Scientist: The target is a bacterial protein containing an AraC-type arabinose-binding/dimerisation domain: MDPVPIYTPSDWLHDATRPPAAPFGSAGRFAVPLHGGRFDRHFHDTAELWFVAEGRAKILVDGAERYVQSGDIVLTLAGDEHDFIEVYETVRGFFAESPVPPGGRGGHRHTDPGLAAGHDVPTRPLPGDFPARHGDGAARKGTA

The starting design is a 64-residue minibinder: VDLDSLSDESWAEGVALLYENAKEFLERFRENRKDSPEDVSVERLLEAAVGMLRQMLEQYEAQR

Structure prediction before any mutation:
Amino acid sequence: MDPVPIYTPSDWLHDATRPPAAPFGSAGRFAVPLHGGRFDRHFHDTAELWFVAEGRAKILVDGAERYVQSGDIVLTLAGDEHDFIEVYETVRGFFAESPVPPGGRGGHRHTDPGLAAGHDVPTRPLPGDFPARHGDGAARKGTA
Amino acid sequence: VDLDSLSDESWAEGVALLYENAKEFLERFRENRKDSPEDVSVERLLEAAVGMLRQMLEQYEAQR
């Protein structure tokens, strides 16, 4: 019996390392830190989910900019271009991608080859129109 | 101390929010799902995520 694989930030789940029965093509952690965060605007042939566990940022998905924060789940379908536009608090989260569809490939795809180099994600003060924290009206039950 | 955590409470709160949102997202996704291969794959990802988030919360509670 082969040992259960363990995946790390430097050895994440992808086509070369995933078990054949895995329900996803890739999975791992991601972060966009304050000061020095980088991201490349891209799309995939796969569907992808982001699970934002900490932080606050503005992202782009399929031409629409959206604020995201702790508790948010982002779905991008095949061909949906996505990016991080600004970071207000260090973002940490998880991602998972579907298996690569027939005729597709894994990895980042770019509308323009120059995008592959990525860009700095600007750090900005929290905008005044940023939504309230999820659950602020009720989430602190039982807190002293 | 941990570079990957702001605090144990902040991390646990984020995971708890994700768990509740993932359950709701899965329910709504099932209501609107087509039977395309992509939609089936997304549903399976969501199901796996709900289970993982629940286990993370159970593990956190057991360590307190």

Where does it sit?

Colleague: Its two helices cover a largely hydrophobic strand surface that includes the target's L49, F51, I73 and L75. All structures and binding effects here are computed, not measured.

Scientist: With that design as the reference, what does D4S/L45E do?

Colleague: The modelled interface deteriorates sharply, leaving no reliable pose. The binder's D4 has no stable contact, but its L45, on helix 2, nestles among the target's F24, L49, A96, E97 and S98. Burying a charge there is the likelier problem, though the swaps come together.

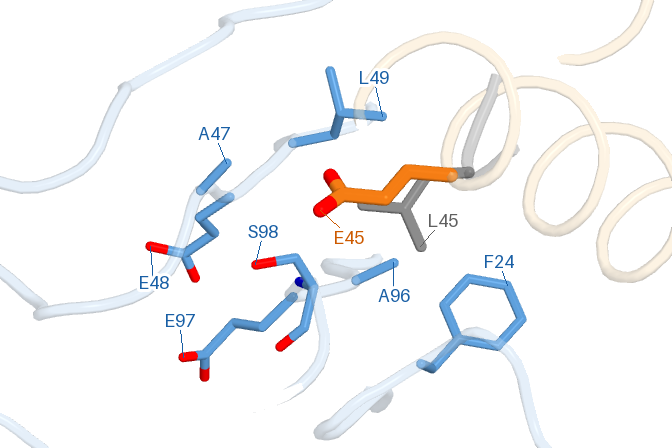
L45E near the target's F24, L49 and A96, with the old side chain gray, the new one orange and target residues blue. Here and below, any dashes link polar atoms that lie close in one sampled model; the discussion ignores those that don't recur across predictions.

Scientist: And L6R/N21Q?

Colleague: It comes out far behind in the prediction, with no dependable placement. In the reference, loop residue L6 rests against the target's E54, and N21 on helix 1 hydrogen-bonds to the target's G71 backbone. The longer glutamine may overshoot that bond, but arginine could also be responsible.

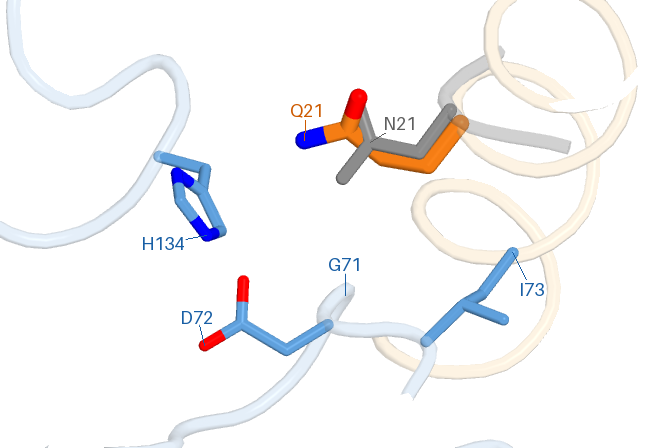
N21Q beside the target's G71, D72, I73 and H134.

Scientist: What about G14S alone?

Colleague: It is computed to be strongly unfavorable, and the pose becomes uncertain. G14 on helix 1 just grazes the target's A53, S70 and G71. The helix probably passes too close to admit even serine.

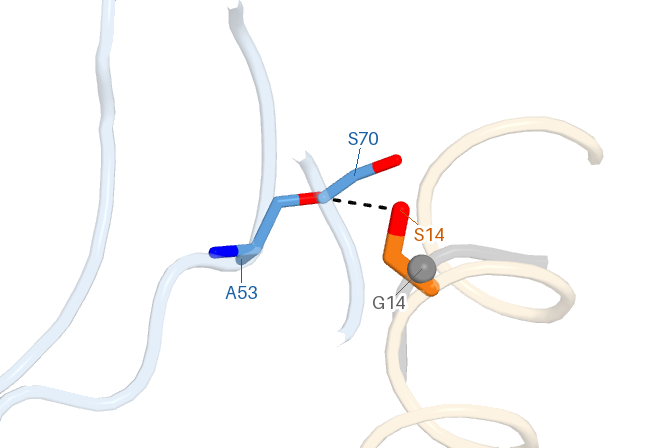
G14S with the target's A53 and S70.

Scientist: How does L3I/G14L fare?

Colleague: It is predicted to weaken binding greatly, with no trustworthy pose. Loop residue L3 only brushes the target's R92. Leucine at 14 fits the crowding explanation suggested by serine, although L3I's share is unresolved.

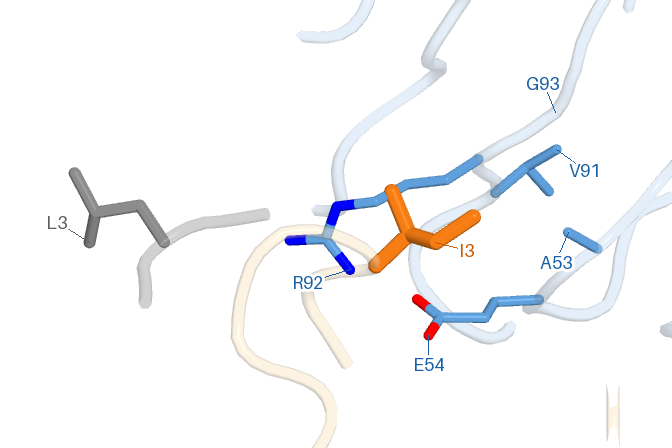
L3I, laid onto the earlier pose, near the target's A53, E54 and R92.

Scientist: What happens with D2I/R28W?

Colleague: The modelled interface improves, and this variant becomes the reference. Neither loop position 2 nor helix position 28 holds a steady target contact before or after, and the binder's L6 loses its packing on the target's E54. The contacts don't explain the gain.

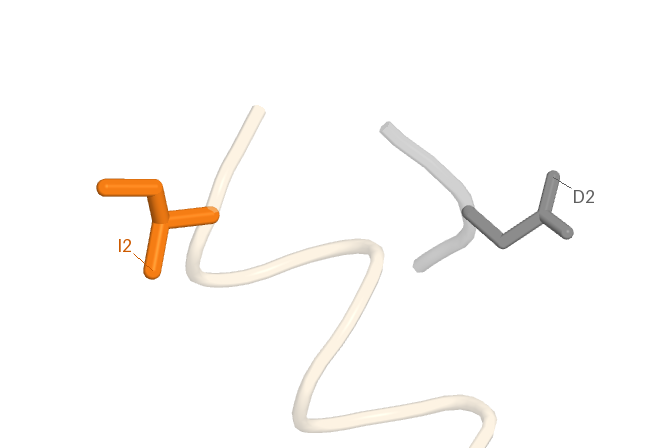
D2I, with the old binder laid onto the new pose and no target residue close enough to draw.

Scientist: And L17Y on that background?

Colleague: The prediction puts it far behind, without a settled pose. L17 on helix 1 lies against the target's H134. Tyrosine's larger, rigid ring and polar hydroxyl may not fit the space leucine fills.

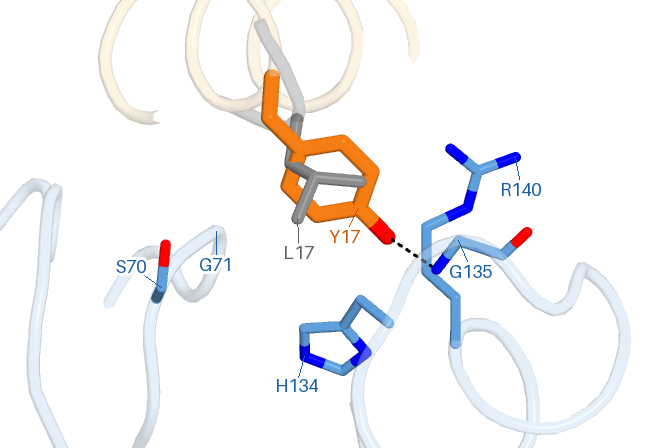
L17Y near the target's S70, G71, H134 and R140.

Scientist: What about L17T/L18K?

Colleague: That pair is computed to be highly unfavorable, and no convincing complex forms. The binder's L18 sits against the target's F51, V52, A53 and G71, where lysine would probably bury a charge. Threonine may also fit poorly at 17, so neither swap takes sole blame.

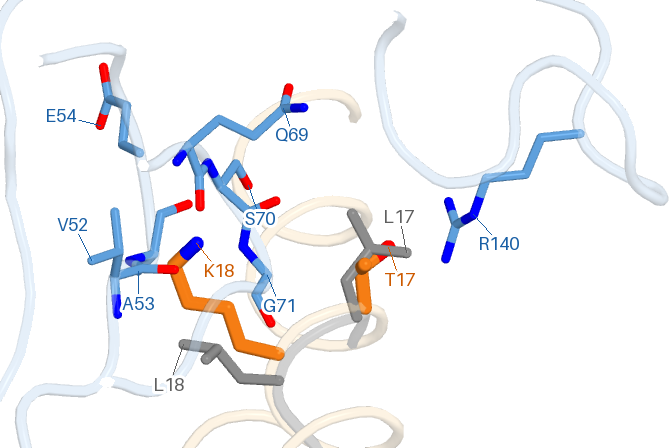
L17T/L18K, laid onto the earlier pose, near the target's V52, A53, S70 and G71.

Scientist: And L18N/A22L?

Colleague: The modelled interface deteriorates severely, and the binder's placement is unclear. Asparagine, like lysine, puts a polar group where L18 meets nonpolar surface. Meanwhile the binder's A22 only skims the target's I73, and leucine might crowd it.

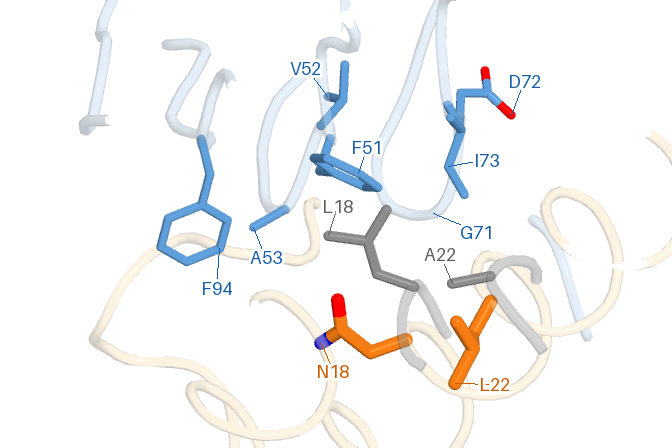
L18N/A22L, laid onto the earlier pose, near the target's F51, A53 and I73.

Scientist: What does D4G/W11E do?

Colleague: It is predicted to strengthen binding and becomes the reference. W11, on helix 1, was by now packing against the target's A53, R92 and F94. E11 instead forms a salt bridge with the target's R29, and packs against E54 with a backbone hydrogen bond. G4 pairs backbone to backbone with the target's Y7, where D4 had no stable partner.

The pose shifts: the binder's L3 settles onto the target's A27 and G28 and makes a backbone hydrogen bond to R29, while its N21 stops packing on the target's I73. Glycine's flexibility and glutamate's charge could both help.

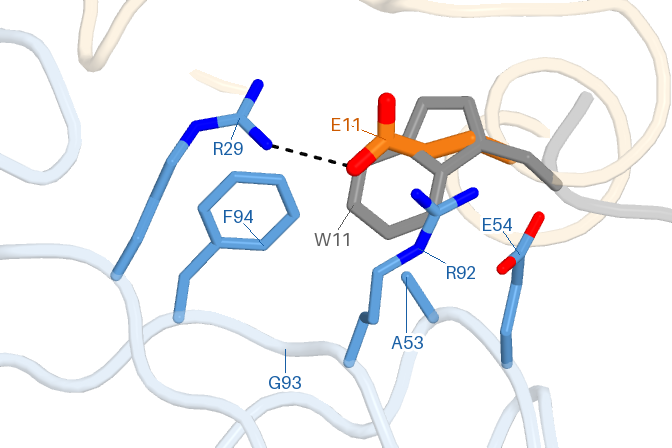
W11E with the target's R29, A53, E54, R92 and F94.

Scientist: How about A48L/M52F?

Colleague: It falls far behind in the prediction, with no credible pose. On helix 2, A48 touches the target's P23 and F24, and M52 also meets F24. Both swaps add bulk against that loop, so either may overfill the space.

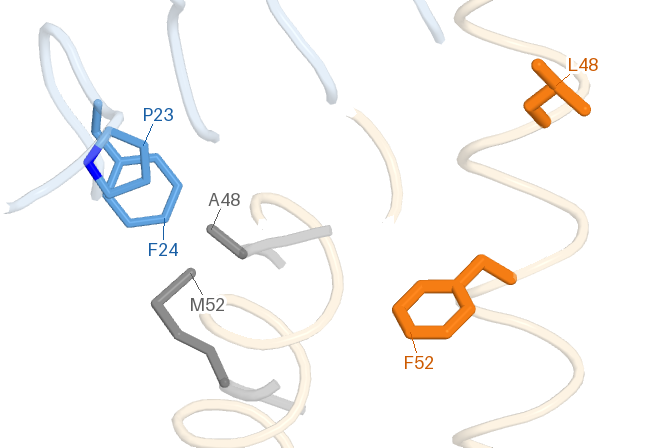
A48L/M52F, laid onto the earlier pose, beside the target's P23 and F24.

Scientist: And S5P?

Colleague: The predicted binding is about the same, so the reference stays. Proline keeps this loop position's backbone hydrogen bond to the target's R29, and the binder's G4 also bonds to R29. Serine's hydroxyl seems dispensable.

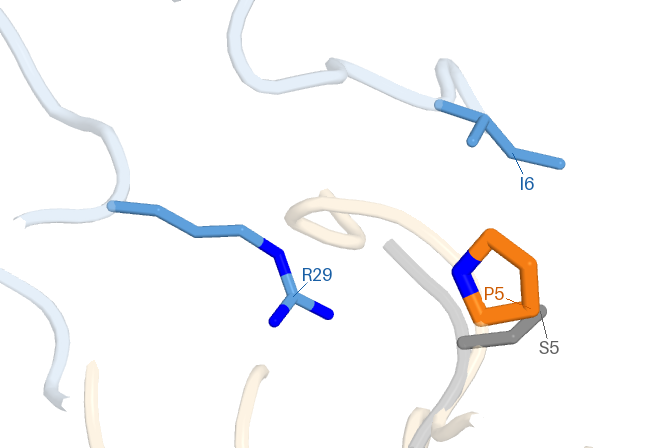
S5P near the target's I6 and R29.

Scientist: What about L53F?

Colleague: It comes out ahead in the prediction and is carried forward as the reference. Leucine on helix 2 touches the target's F51, while phenylalanine reaches both F51 and F94, plausibly filling an aromatic patch better. The pose shifts, bringing the binder's L3, L18 and L46 against the target's L13, F94 and F51, respectively, while the binder's A48 leaves F24.

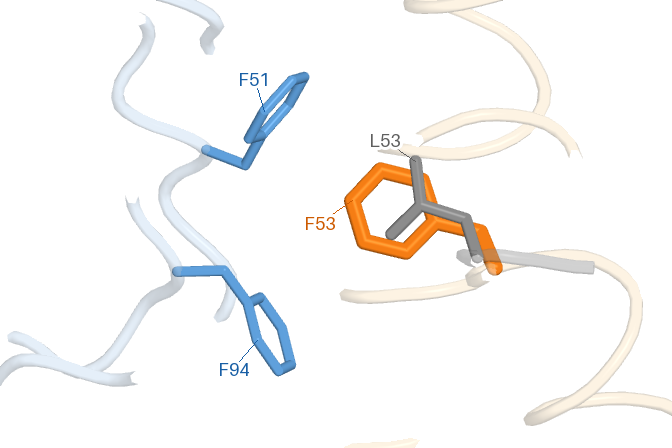
L53F with the target's F51 and F94.

Scientist: How does E11F/E38Y compare?

Colleague: It is computed to be much less favorable. F11 packs on the target's R29, A53, R92 and F94, but gives up the salt bridge to R29 and the backbone bond to E54. Y38, on helix 2, keeps glutamate's packing on the target's A47 and L77 and its hydrogen bond to the A78 backbone.

Elsewhere, the binder's L3 and L46 lose their newest contacts, while its D8 gains a salt bridge with the target's R92. Losing E11's polar interactions is a plausible cause, but tyrosine may contribute.

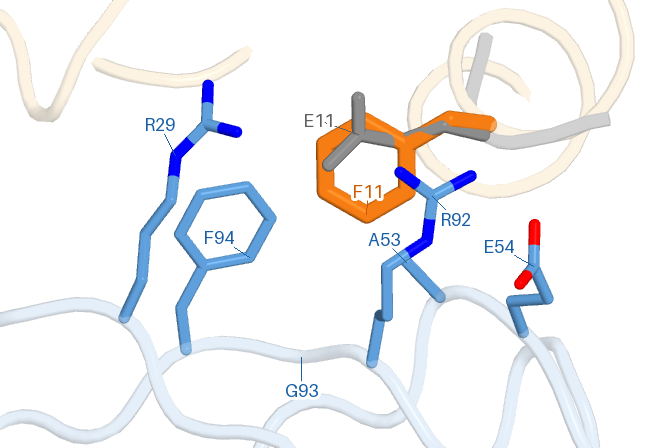
E11F among the target's R29, A53, E54, R92 and F94.

Scientist: And V1L/F29R?

Colleague: The modelled interface is essentially level, and the reference stands. The binder's V1 packs on the target's Y7, whereas L1 only grazes V4 and Y7. Position 29 on helix 1 hardly reaches the target's L75 with either side chain. Both seem peripheral, though the binder's L18 loses touch with the target's F94.

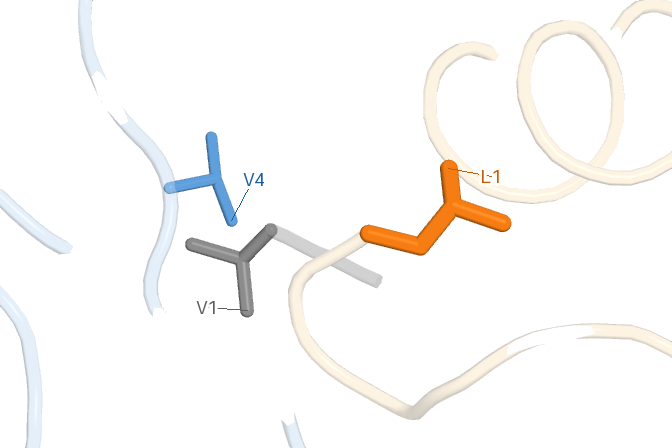
V1L near the target's V4, with the old binder laid onto the new pose.

Scientist: What does L3I do by itself?

Colleague: It makes little difference to predicted binding and isn't kept. Isoleucine retains the packing on the target's L13, A27 and G28 and the backbone bond to R29, trading contact with F94 for packing on R29. Either hydrophobic shape appears to suit this pose.

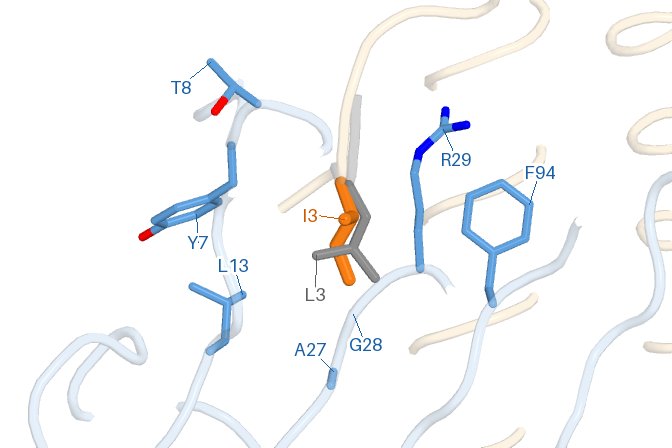
L3I near the target's L13, A27, G28, R29 and F94.

Scientist: And V1H/R44A?

Colleague: The prediction is roughly a tie, leaving the reference unchanged. H1 rests on the target's I6 instead of Y7, and the binder's L3 slips off the target's L13. Position 44 on helix 2 merely brushes the target's P23 either way, so its charge probably matters little.

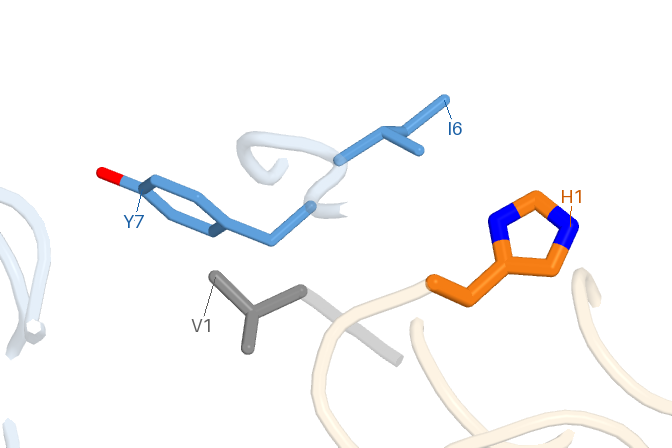
V1H near the target's I6 and Y7, with the old binder laid onto the new pose.

Scientist: Which design is best overall?

Colleague: The one carrying D2I/D4G/W11E/R28W/L53F, which has a confidently modelled interface and comes out far ahead of the start in the prediction: VILGSLSDESEAEGVALLYENAKEFLEWFRENRKDSPEDVSVERLLEAAVGMFRQMLEQYEAQR

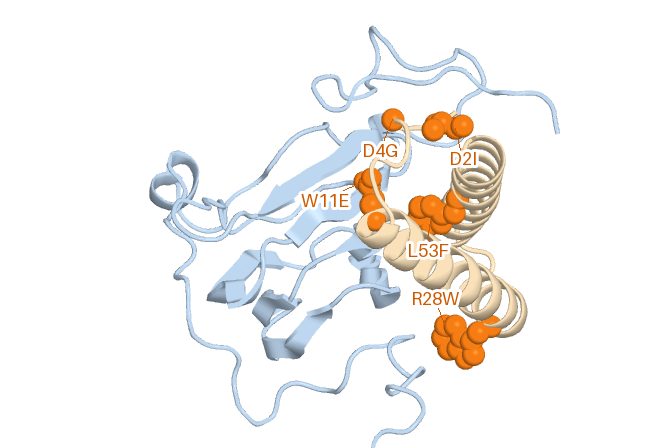
The final complex, with the target pale blue, the binder pale orange and side chains that differ from the start as orange spheres.

Scientist: So what does this target want from a binder?

Colleague: The predictions favor a hydrophobic core. The binder's L18, L45, L46 and A49 cover the surface around the target's L49 and F51, and an aromatic residue at 53 spans the target's F51 and F94.

They also favor polar anchors around it: the binder's E11 pairs with the target's R29, while N21 and E38 hydrogen-bond to the target's backbone at G71 and A78. The binder's N-terminal loop, with hydrophobic side chains at 2 and 3 and glycine at 4, makes backbone bonds to the target's P5, Y7 and R29. Binder positions 1, 5, 29 and 44 tolerate the swaps tried.

The predictions favor keeping G14 and L17, since even serine at 14 or tyrosine at 17 is costly. With less certainty, because those swaps come in pairs, they argue against polar or charged residues at 18 and 45, a longer side chain at 21, aromatics at 11 and 38, and extra bulk at 22, 48 and 52.